# A nanobody against cobalt-precorrin-2 C(20)-methyltransferase

The starting design was a 125-residue nanobody that lay with its CDR3 along a strand of the target and its CDR2 against a neighbouring helix. The target was cobalt-precorrin-2 C(20)-methyltransferase from Eubacteriales. All structures and binding effects described here were computed, and none was measured.

Target sequence: MERGSLYCVSTGPGDPMLMTLKAVQVTEQCPVVALSVDFTRRDKSCGKKDTKSLRENCAAYQIAAPVVKGIEGKEHLFLSMPMTKDKEVLSASHRQAADRIIEYLSQGISVAWLTLGDTTIYASSLYAARLVKEGGYQVELISGVPSFCAAAARLGEPLVSGSQQLHILPSSYRIEEALACPGTKVLMKAGSRLSQVKKLLTEQGFEAKGVQRCGMKGEKVYPSAAELDEEAGYYTLLIVKERD

Starting nanobody: EVQLLESGGGEVQPGGSLRLSCAASGFTIRYHTMSWYRQAPGKQREWVSTIFRIGKTYYAESVKGRFTISRDNAKNTLYLQMSSLRAEDTAVYYCAKSIVSNEDLVDDEDFIDYWGQGTLVTVKP

Residues are numbered sequentially along each chain, without an antibody numbering scheme. Binder residues 99 to 102 followed the target strand from Glu75 to Phe78, and the binder's Val100, Asn102, Leu105 and Phe111 gathered around the last of these. In CDR2, Ile54 rested on the target helix at Glu103, Tyr104 and Gln107, while Arg53 and Lys56 formed salt bridges with target Glu75 and Glu103, respectively. The acidic far end of CDR3 reached the target's Lys48, Thr51 and Lys52.

## CDR1, CDR2 and CDR3 around the target strand

Predicted affinity for the Tyr31Ser variant stayed about the same, and the starting sequence remained the working design. This CDR1 position only grazed target Glu75 with either side chain, so the ring apparently had little to contribute.

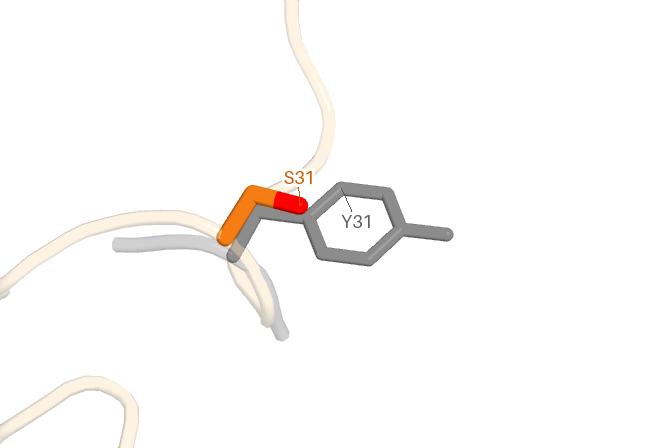
Tyr31Ser, with the old side chain in gray and the new in orange; target residues, blue in the close-ups, are too distant to appear here. In every panel, a dashed line is a polar contact in that particular model; the description keeps to bonds found in a majority of the models.

The model suggested that Ser101Ala with Asp110Glu, both in CDR3, left affinity higher than before, and both were carried forward. Ser101 had hydrogen-bonded to target Glu75. Ala101 instead paired its backbone with that of target His76, lay against Leu77 and made a backbone hydrogen bond to Tyr104. Position 110 moved from target Lys52 to Thr51, and binder Thr33 gained a hydrogen bond to Glu75. The loop seemed better seated on the strand, although this variant alone could not divide the credit.

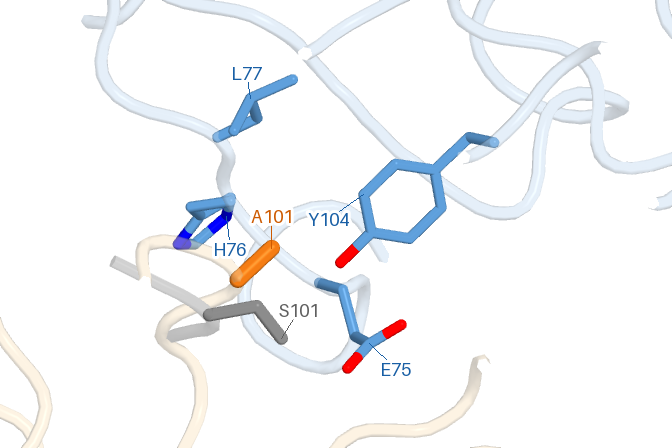
Ser101Ala with target Glu75, His76, Leu77 and Tyr104.

The variant combining Ile54Val in CDR2 and Asn102Asp in CDR3 was predicted to engage the target far less strongly than the working design. It could not be placed reliably, so there were no new contacts to read. Valine may have been too short to cover the helix as Ile54 had, or aspartate may have been a poor replacement for an amide that bonded to the backbone of target Phe78.

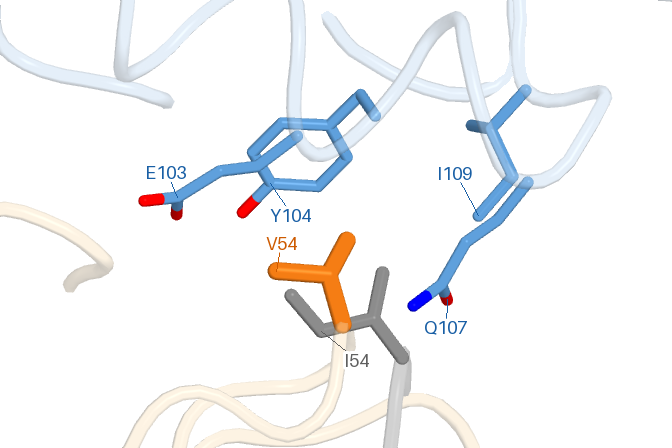
Ile54Val with target Glu103, Tyr104, Gln107 and Ile109.

Tyr31Ser, made again on the new background, gave tighter computed binding and joined the working design. Residue 31 still only brushed target Glu75, but binder Arg53 gained a contact with target Tyr104. The effect may have been indirect, since the contacts at position 31 did not explain it.

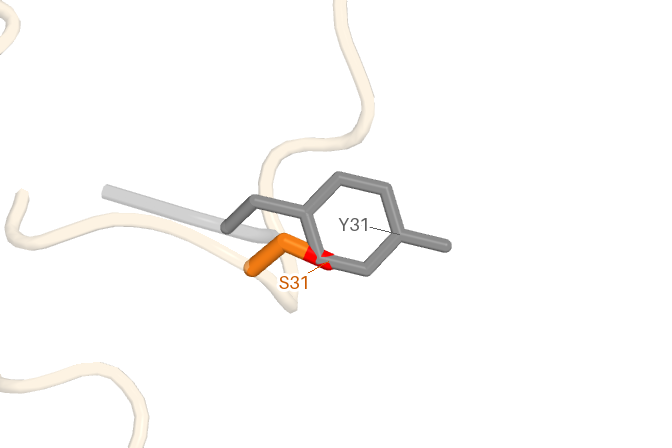
Tyr31Ser, with no target residue near enough to be drawn.

Predicted affinity for the CDR3 pair Val100Ala and Ala101Ser fell sharply. Val100 had leaned on target Phe78, whereas Ala100 scarcely reached His76. Ser101 kept the backbone pairing with His76 and hydrogen-bonded to target Tyr104, but lost alanine's packing against Leu77 and Tyr104. A salt bridge from binder Asp104 to target Arg100 also disappeared. Lost nonpolar contact at both positions was a plausible cause, and neither substitution was kept.

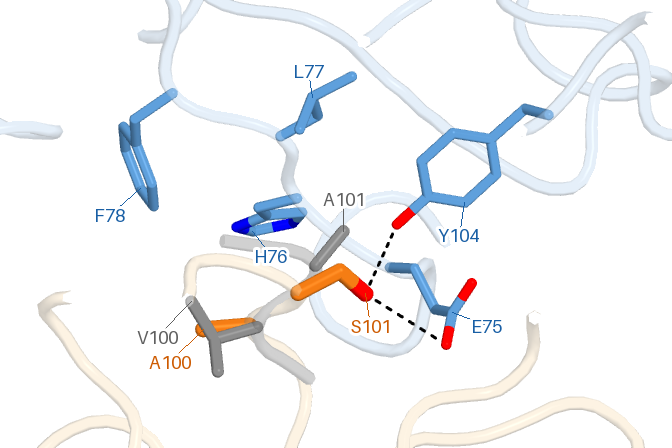
Val100Ala and Ala101Ser with target Glu75 to Phe78 and Tyr104.

## The rim of the site and target Phe78

The model suggested that Phe52Leu in CDR2 with Asp108Asn in CDR3 left affinity much higher than before, and this became the working design. Both positions were marginal before and after, with 52 near target Tyr104 and 108 near target Thr51. Elsewhere, binder Asn102 gained packing on target Leu77, but binder Arg53 lost its salt bridge and its Tyr104 contact, and the binder's Glu103 came close to the target's like-charged Glu103. These contacts did not account for so large a gain.

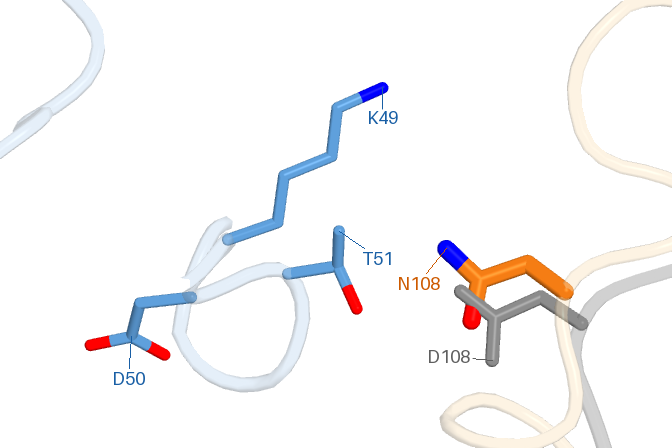
Asp108Asn with target Lys49, Asp50 and Thr51.

The Phe111His variant, late in CDR3, was predicted to engage the target much less strongly than the working design. Phenylalanine had packed against target Phe78. Histidine instead lay on target Thr51 and hydrogen-bonded to the backbone of Lys49, while binder Ile99 lost its packing on His76. A new polar contact was apparently poor compensation for a nonpolar one between two aromatic rings.

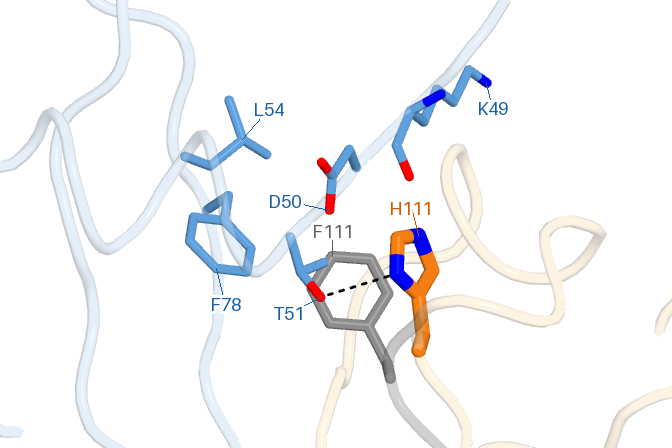
Phe111His with target Lys49, Asp50, Thr51, Leu54 and Phe78.

## Between the strand and the helix

For Arg53Leu in CDR2 with Ala101Gln in CDR3, computed binding was far weaker, and no dependable pose emerged. Arg53 had been lying against target Glu75 and Ile109, and Ala101 against Leu77 and Tyr104. Glutamine may have been too long and polar for that spot, but losing the arginine could also have been responsible.

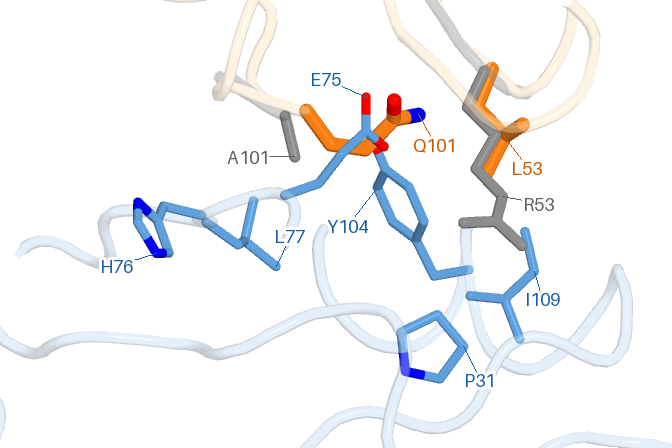
Arg53Leu and Ala101Gln laid onto the earlier design's pose, with target Pro31, Glu75 to Leu77, Tyr104 and Ile109.

Predicted affinity for Ala101Ser alone dropped steeply. Serine kept the backbone hydrogen bonds to target His76 and Tyr104 and added a bond to Glu75, yet it gave up Leu77. Its binder neighbours loosened too, Ile99 losing its packing on His76 and Asn102 its packing on Leu77. This variant isolated the preference for alanine over serine, and I would infer that the hydroxyl favored Glu75 at the expense of a close nonpolar fit.

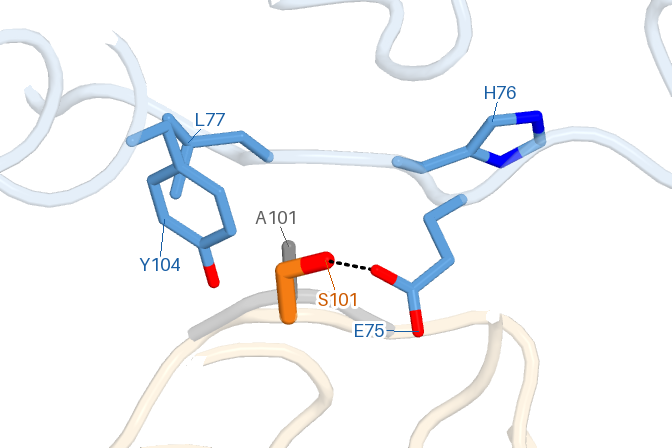
Ala101Ser with target Glu75, His76, Leu77 and Tyr104.

## The second half of CDR3

The model suggested that Asn108Leu with Glu110Trp left affinity far lower than before. Glu110 had rested on target Thr51 and Asn108 had only skimmed it, while the variant had no trustworthy placement. Two large hydrophobic side chains probably suited this polar, lysine-rich stretch of the target poorly, though their effects could not be separated.

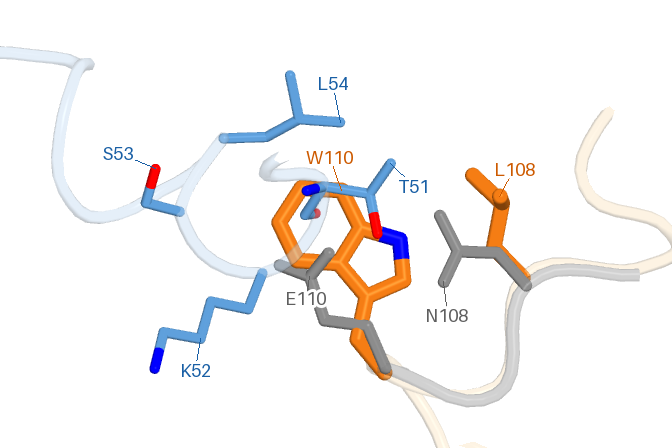
Asn108Leu and Glu110Trp laid onto the earlier design's pose, with target Thr51 to Leu54.

The Asp104Ile variant was expected to engage the target less strongly than the working design. It traded the salt bridge with target Arg100 for packing on Phe39 and Phe78, and binder Lys56 now sat near the like-charged Arg100. The charge pair appeared to be worth more than the added hydrophobic contact.

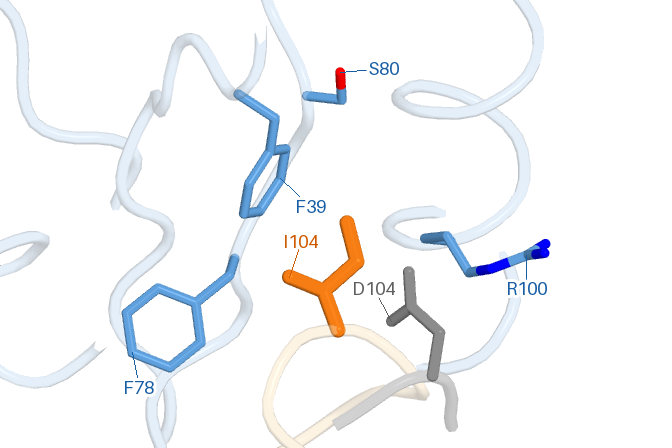
Asp104Ile with target Phe39, Phe78, Ser80 and Arg100.

## From target Glu75 to the Thr51 loop

For Thr33Asn in CDR1, computed binding was much weaker. Threonine had held target Glu75 with two hydrogen bonds, one involving backbone, and asparagine lost the backbone one. Binder Ala101 also lost both its contacts with target Tyr104, and Asn102 came off Leu77. The longer side chain may have disturbed how the adjacent CDR3 was seated.

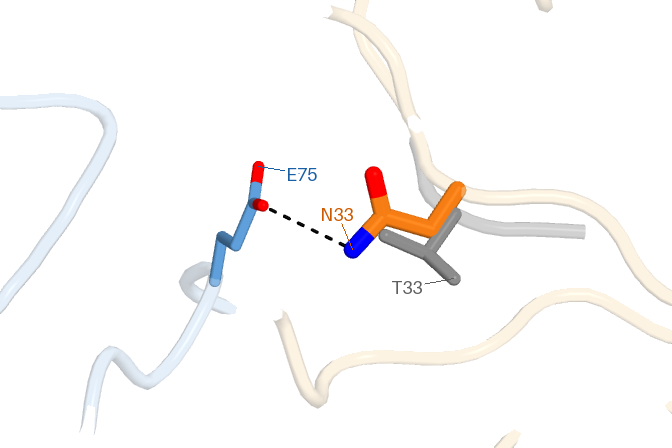
Thr33Asn with target Glu75.

Predicted affinity for the Ala101Ile variant went down. Isoleucine touched more of the target than alanine had, reaching Val32, Glu75 and His76 as well as Leu77 and Tyr104. However, it lost the backbone hydrogen bond to Tyr104, and binder Asn102 again left Leu77. Taken with the serine result, this suggested that the position needed a side chain both small and nonpolar.

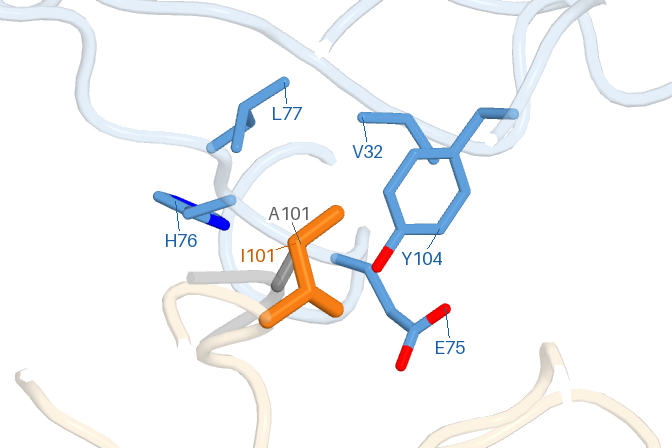
Ala101Ile with target Val32, Glu75, His76, Leu77 and Tyr104.

The model suggested that Asn102Val with Glu110Asp, both in CDR3, left affinity far lower, and it settled on no reliable pose. Valine had no amide to bond with the backbone of target Phe78, and aspartate shortened the side chain that had reached Thr51. Aspartate at 110 had been compatible with a pose in the starting design, so I suspected position 102, although no variant changed it alone.

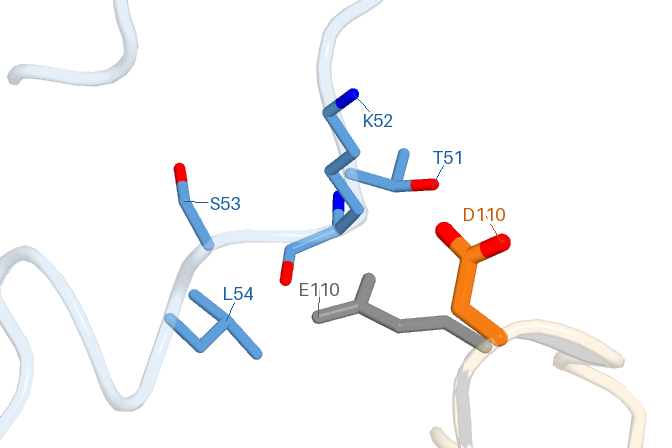
Glu110Asp laid onto the earlier design's pose, with target Thr51 to Leu54.

The Ile99Thr variant, early in CDR3, was predicted to engage the target about as strongly as the working design and was not adopted. Threonine lost the packing on target Gly73 and His76 but preserved the backbone pairing with His76, and binder Phe111 picked up target Arg55. The main chain seemed to matter more here than the side chain.

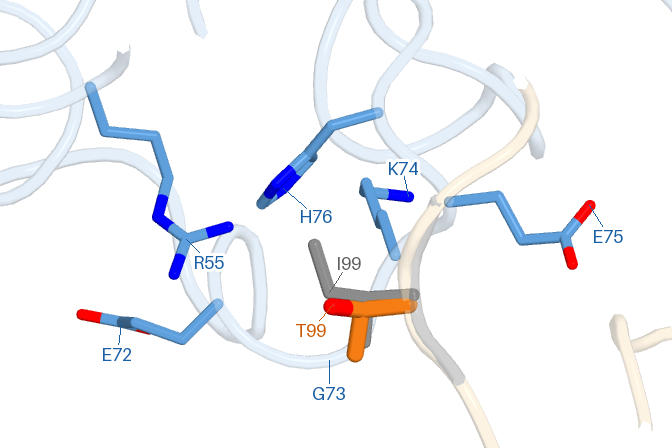
Ile99Thr with target Arg55 and Glu72 to His76.

For Glu110Arg, near the end of CDR3, computed binding was weaker, so glutamate stayed. Glu110 had packed against target Thr51, whereas arginine made only glancing contact with Lys49, Asp50 and Thr51. Besides the lost packing, a positive charge was probably unwelcome among the loop's lysines.

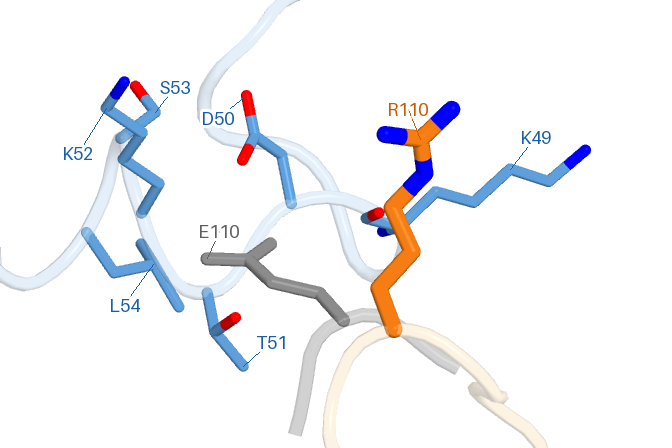
Glu110Arg with target Lys49 to Leu54.

## The whole interface

The best design overall was the one reached with Phe52Leu and Asp108Asn, which also carried Tyr31Ser, Ser101Ala and Asp110Glu. Its predicted binding was far better than that of the starting design, and its interface was modelled with confidence.

Final nanobody: EVQLLESGGGEVQPGGSLRLSCAASGFTIRSHTMSWYRQAPGKQREWVSTILRIGKTYYAESVKGRFTISRDNAKNTLYLQMSSLRAEDTAVYYCAKSIVANEDLVDNEEFIDYWGQGTLVTVKP

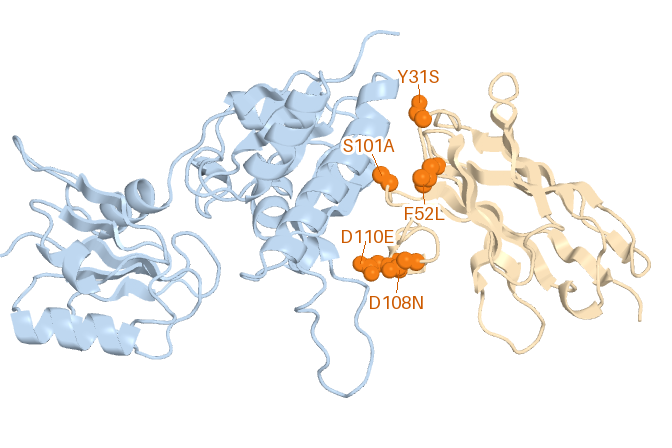
The final complex, with the target in pale blue, the binder in pale orange and the side chains that differ from the start as orange spheres.

The predictions favored a binder whose CDR3 backbone paired with target His76 through positions 99 and 101. Position 99 tolerated threonine, but 101 did best as alanine, fitted against target Leu77 and Tyr104. They also favored nonpolar cover for target Phe78 from binder Val100, Leu105 and Phe111, with the clearest evidence for Phe111. Around this core, the preferred binder residues were threonine at 33 for target Glu75, aspartate at 104 for Arg100 and glutamate at 110 beside Thr51. The binder's Asn102, Arg53 and Ile54 looked worth keeping, although each was changed only alongside another substitution.

The changes to avoid, on these predictions, were a hydroxyl or extra bulk at binder position 101, a polar ring at 111, asparagine at 33, and loss of the acids at 104 and 110. Added contacts were an unreliable guide, since the salt bridge from binder Arg53 to target Glu75 returned in several variants with weaker predicted binding. Keeping CDR3 closely seated on the strand appeared to matter more.